Researcher: The target is a bacterial Toll/interleukin-1 receptor domain-containing protein, possibly just one domain of it: MKVFISHAHQDETLARKVAAVLEADGLDVWDGSEIVPGENWAEKISQALKESEAMVVLLTPDALSNNWVRREIEYALSNKAYSKRLIPVLVGLPEDIPAENIPWILRHMKMINLPQHGMIEEEIQQIAEALKEVA

The starting design is a 74-residue minibinder: SPEEERKERELLHFVRILARAYGRDPDEGERLAREILRRFGLTPEQLFDALLEIMDEYDLDFDEIMEEVIKRFQ

How does it sit?

Modeller: All the structures and outcomes here are computed, not measured. The binder docks through its first and third helices. Its Lys7, Glu10, Pro44, Glu45 and Phe48 surround target Trp104, while Glu45, Phe48 and Asp49 meet target His108. Binder His13, Phe14, Ile17 and Leu18 lie along the target helix bearing Glu74, Leu77 and Ser78. Binder Met55 also touches that Ser78, and Asp56 and Asp59 reach target Ser83 and Lys80, respectively.

Researcher: Is the binder's Phe48Tyr variant predicted to bind more strongly?

Modeller: No, far more weakly. In the third helix, Phe48 nestles against target Trp104, Ile105 and His108, whereas the variant has no reliable placement. The added hydroxyl probably finds no room or hydrogen-bond partner there.

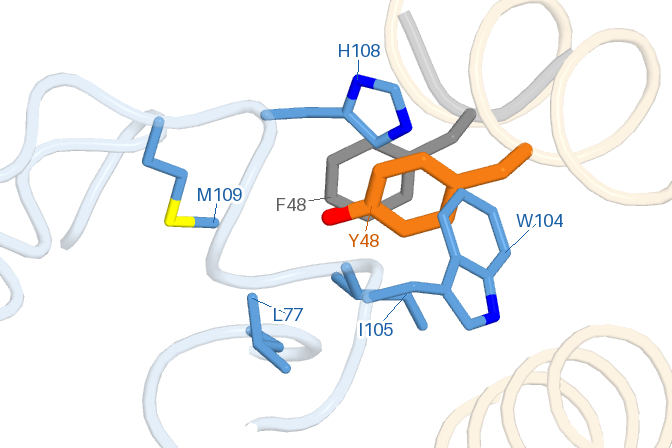
Phe48Tyr near target Trp104, Ile105 and His108, with the old side chain gray, the new one orange and target residues blue. In every panel, a dashed line is a polar contact in that particular model; some don't hold up in repeat predictions, and the text doesn't count them.

Researcher: Which direction does binding move with Phe14Leu?

Modeller: Nowhere; the prediction stays about flat. Leucine keeps this first-helix position's contact with target Leu77 and adds Ile105, suggesting that a nonpolar side chain suffices without a ring. Only improvements carry forward, so Phe14 stays.

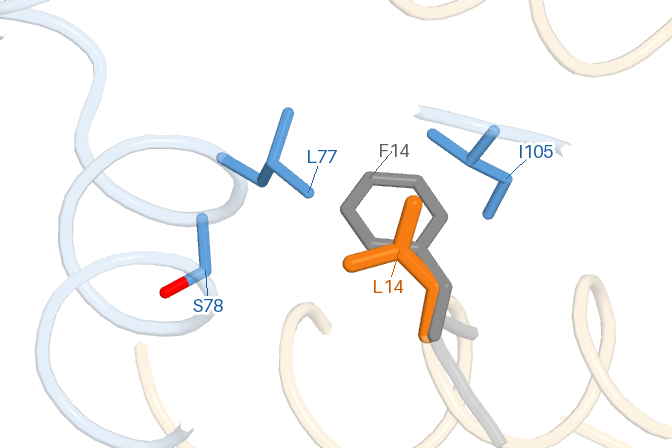
Phe14Leu beside target Leu77, Ser78 and Ile105.

Researcher: If the best design so far acquires Leu18His, where would binding go?

Modeller: Sharply downward, the model predicts. Leu18, one helical turn along, rests against target Ser78, but with histidine the docking becomes uncertain. A rigid, polar ring may fit this spot poorly.

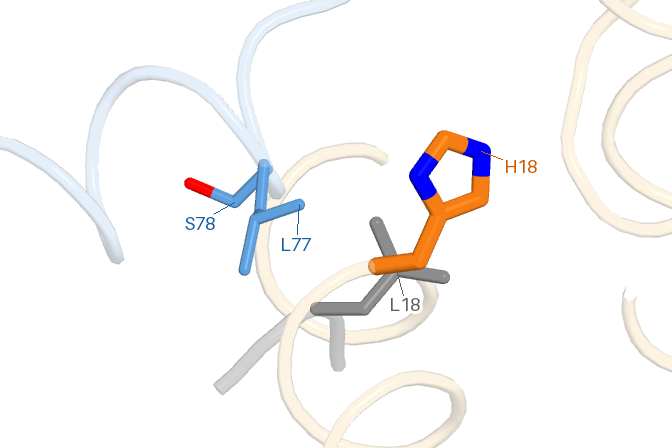
Leu18His near target Leu77 and Ser78.

Researcher: Any binding benefit from Phe14Leu/Asp49Gly?

Modeller: None. The pair is a large predicted liability, with no dependable pose. Since Phe14Leu alone is tolerated, suspicion falls on removing Asp49, which hydrogen-bonds to target His108.

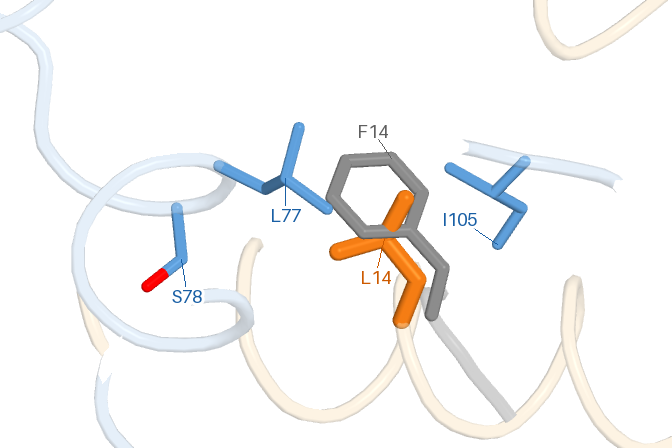
Phe14Leu, from the double mutant, with target Leu77, Ser78 and Ile105.

Researcher: Does binding get worse or better with Arg6Glu?

Modeller: Neither, by the prediction. Arg6, in the first helix, sits near the like-charged target Arg107, while glutamate only grazes target Trp104. Removing that apparent repulsion brings no clear gain, perhaps because water already screens it.

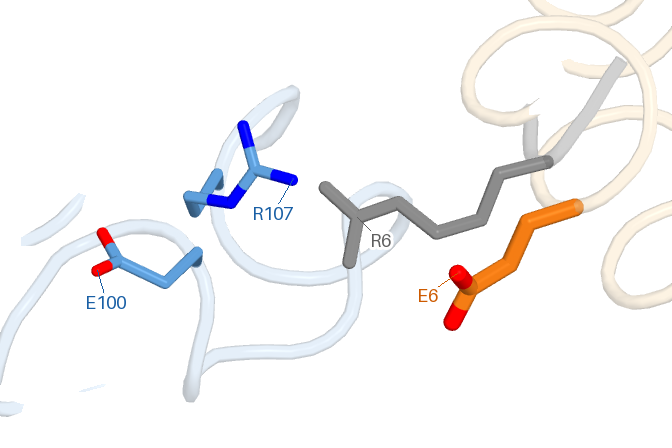
Arg6Glu with target Glu100 and Arg107.

Researcher: Is Glu10Leu/Pro44Ile predicted to bind more strongly?

Modeller: No, much more weakly, and its position is unresolved. Glu10 touches target Pro103 and hydrogen-bonds to both the side chain and backbone of target Trp104, which Pro44 also contacts. Leucine's side chain cannot make those bonds, but this trial cannot divide the blame.

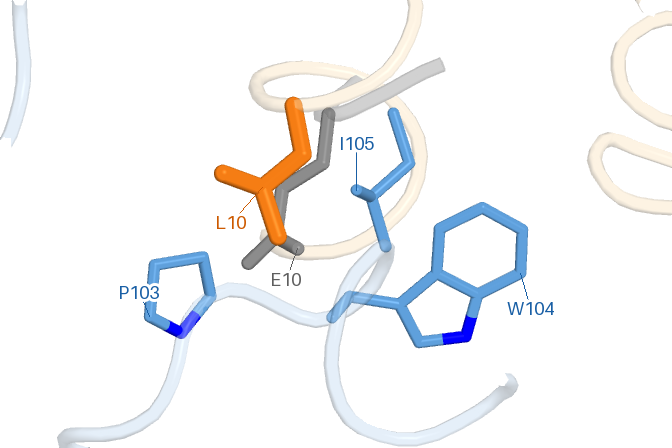
Glu10Leu, from the double mutant, near target Pro103, Trp104 and Ile105.

Researcher: Which way does binding move with Glu45Ser/Glu53Ile?

Modeller: Far downward in the prediction, without a trustworthy pose. In the third helix, Glu45 lies against target Trp104 and His108, while Glu53 merely brushes target Lys84. Serine may be too short to replace Glu45, though either mutation could be responsible.

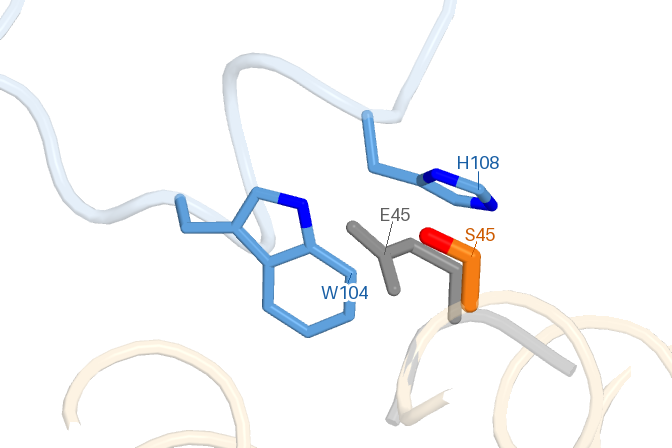
Glu45Ser, from the double mutant, beside target Trp104 and His108.

Researcher: Suppose the best design so far takes Leu18Phe/Glu67Lys. What happens?

Modeller: Predicted binding falls, and the placement is doubtful. Glu67, in the fourth helix, has no lasting target contact. Together with Leu18His, this hints that rings fit poorly against target Ser78, although the charge reversal could contribute.

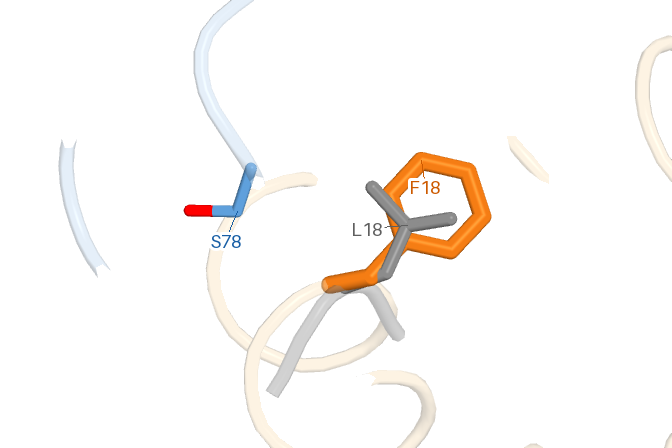
Leu18Phe, from the double mutant, next to target Ser78.

Researcher: Any benefit from Leu52Met?

Modeller: Yes, a predicted benefit. Leu52, in the third helix, lightly touches target Leu77 and Lys84. Methionine keeps both and brushes target Ser83, while binder Asp56 gains contact with Lys84. The flexible chain may settle better here, though such light contacts explain little. This becomes the best design so far.

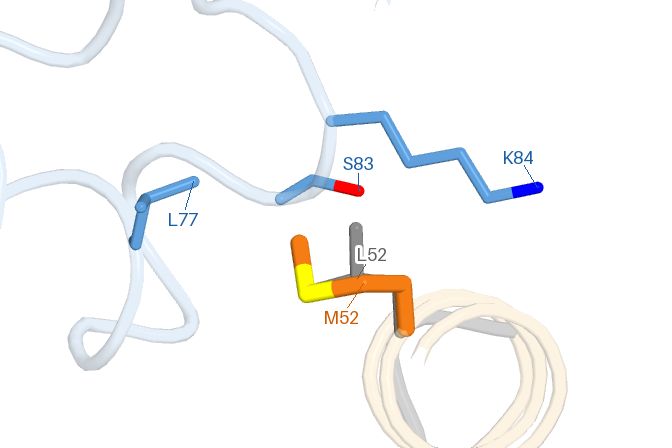
Leu52Met with target Leu77, Ser83 and Lys84.

Researcher: Is binding worse or better with Phe14Asn?

Modeller: Much worse, the model suggests, with no settled docking. Phe14 now contacts target Leu77 and Ile105. Given leucine's earlier tolerance, the likely problem is putting a small polar amide against those greasy side chains.

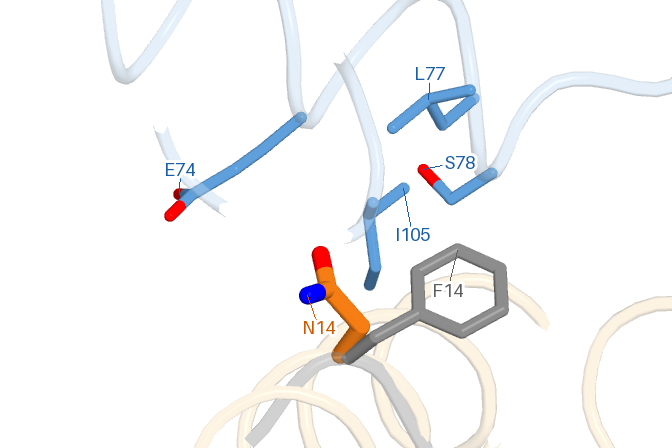
Phe14Asn laid onto the earlier design's pose, near target Glu74, Leu77, Ser78 and Ile105.

Researcher: Is Met55Arg/Asp61Ser predicted to bind more strongly?

Modeller: Yes, far more strongly. Met55, in the third helix, touches target Ser78 and makes a backbone hydrogen bond with target Lys80. Arginine keeps that bond, lies against Lys80 and hydrogen-bonds to the backbone of target Leu77 and Ser83, while binder Asp56 loses target Lys84. Arginine's long reach and multiple donors suit backbone carbonyls, a plausible source of the gain. Loop position 61 has no steady target contact either way, but neither mutation is tested alone. Both join Leu52Met in the best design so far.

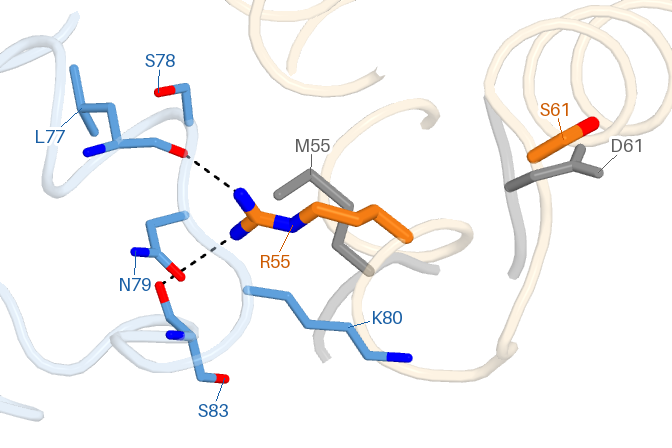
Met55Arg/Asp61Ser with target Leu77, Ser78, Asn79, Lys80 and Ser83.

Researcher: Which direction does binding move with Phe48Ile?

Modeller: Steeply downward, as modelled. Isoleucine loses target Ile105 and only skims target Trp104 and His108. Binder Arg6 gains contact with target Glu100 but also nears the like-charged Arg107. With tyrosine also disfavored, position 48 seems to need phenylalanine's particular shape.

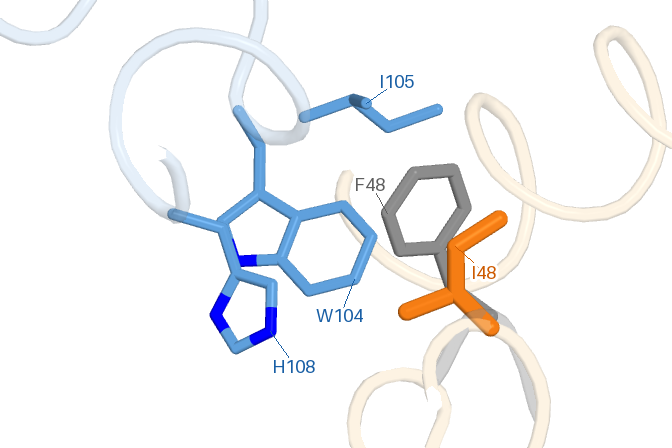
Phe48Ile beside target Trp104, Ile105 and His108.

Researcher: If the best design so far acquires Glu4Arg/Asp63Pro, where would binding go?

Modeller: Probably nowhere; the prediction is about level. These positions, in the first and fourth helices, make no persistent target contact before or after, which may explain the tolerance. Neither mutation is kept.

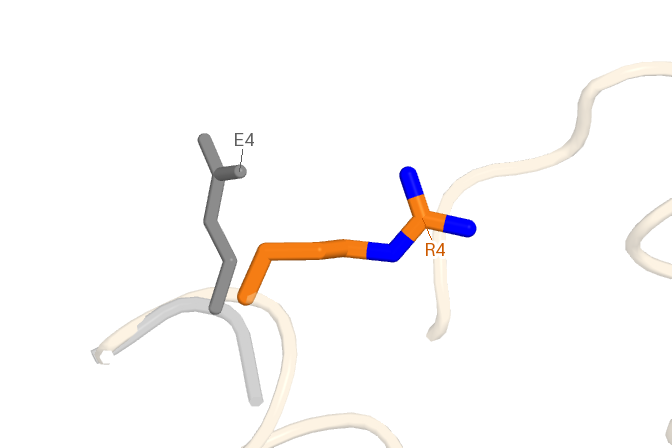
Glu4Arg, from the double mutant, with no target residue close enough to draw.

Researcher: Any benefit from Glu57Lys?

Modeller: No predicted benefit, and no harm. Neither side chain at this third-helix position steadily engages the target, so its charge appears to matter little. Glu57 stays.

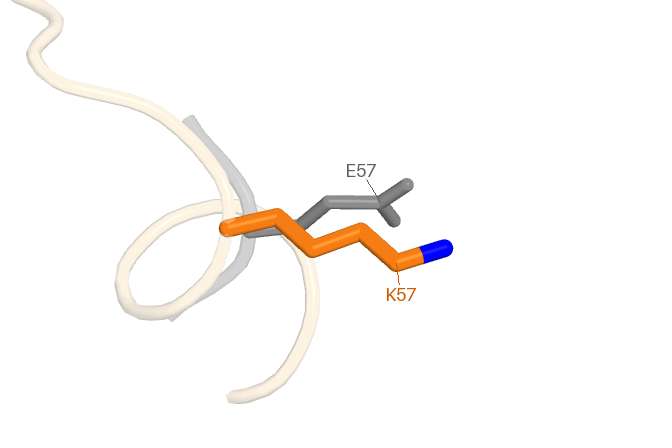
Glu57Lys, with no target residue near enough to show.

Researcher: Does Glu45Arg make binding worse or better?

Modeller: Far worse, in the prediction. Like glutamate, arginine contacts target Trp104 and His108, and it adds a hydrogen bond to His108. Binder Phe14 also gains target Ser78. However, binder Asp49 loses its packing against His108, and Asp56 its packing against target Ser83. The longer, positive side chain may unsettle the wider interface, so an extra hydrogen bond need not mean a better design.

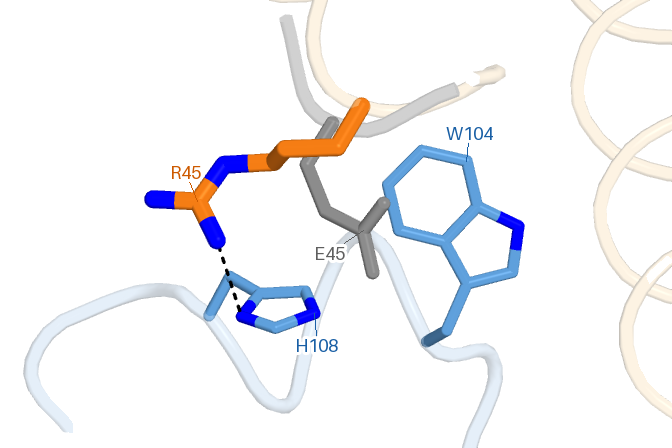
Glu45Arg against target Trp104 and His108.

Researcher: Is Phe48Thr/Arg55Tyr predicted to bind more strongly?

Modeller: No, far more weakly, and no convincing arrangement emerges. Threonine is probably too small to replace Phe48 against target Trp104, Ile105 and His108. Tyrosine is unlikely to reproduce Arg55's bonds to the target backbone at Leu77 and Ser83. Their separate costs are unknown.

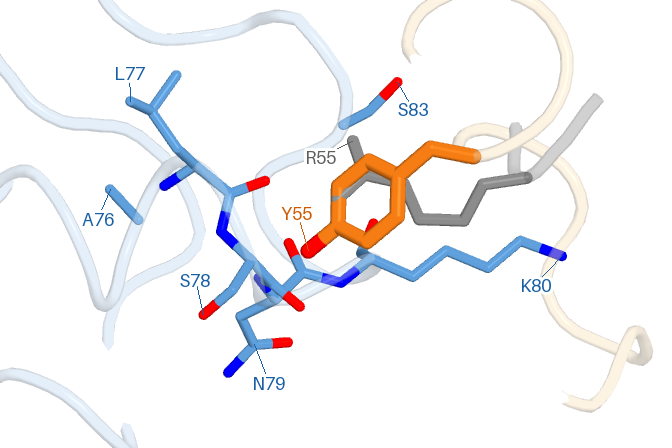
Arg55Tyr, from the double mutant laid onto the earlier design's pose, near target Leu77, Ser78, Lys80 and Ser83.

Researcher: Which way does binding move with Asp49Gly alone?

Modeller: A long way down, by the prediction. Glycine gives up both the hydrogen bond and the packing with target His108, and may loosen the third helix. Binder Phe14 gains target Ser78, apparently without compensating. This supports the earlier suspicion about Phe14Leu/Asp49Gly.

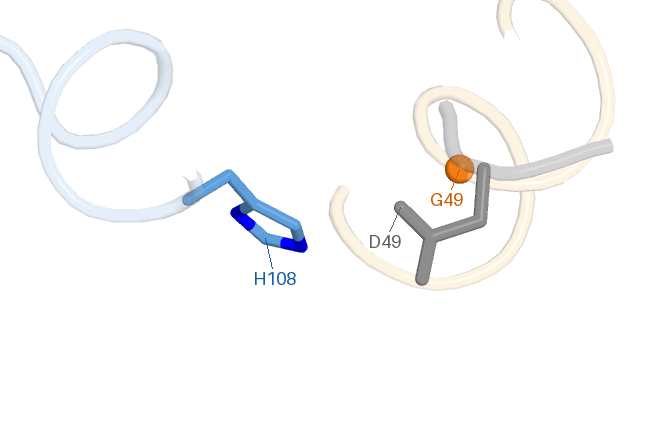
Asp49Gly beside target His108.

Researcher: Which design is best overall?

Modeller: The one carrying Leu52Met/Met55Arg/Asp61Ser, which has a confidently modelled interface and is predicted to bind far better than the start: SPEEERKERELLHFVRILARAYGRDPDEGERLAREILRRFGLTPEQLFDALMEIRDEYDLSFDEIMEEVIKRFQ

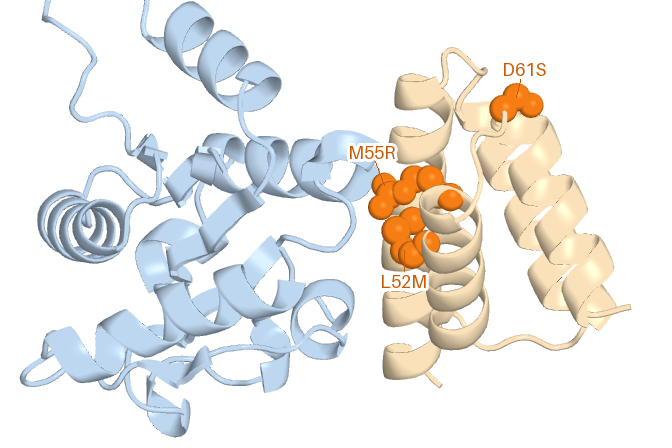
The final complex, with the target pale blue, the binder pale orange and side chains that differ from the start as orange spheres.

Researcher: What does this target want from a binder?

Modeller: The predictions favor a close fit around target Trp104, Ile105 and His108, with phenylalanine at binder position 48, aspartate at 49 and glutamate at 45. They also favor retaining Glu10 and Pro44 beside Trp104, though those are only tested together. Along target Leu77 and Ser78, they favor nonpolar phenylalanine or leucine at binder position 14, and leucine at 18. Toward the target loop holding Lys80 and Ser83, they favor methionine at 52 and an arginine at 55 that bonds to the target backbone, the latter supported only alongside Ser61.

The changes to avoid, on these predictions, are reshaping Phe48, shrinking Asp49 to glycine, putting arginine at 45, a small polar residue at 14 or, less certainly, any ring at 18. The charge changes tried at binder positions 4, 6, 57 and 63 make little predicted difference.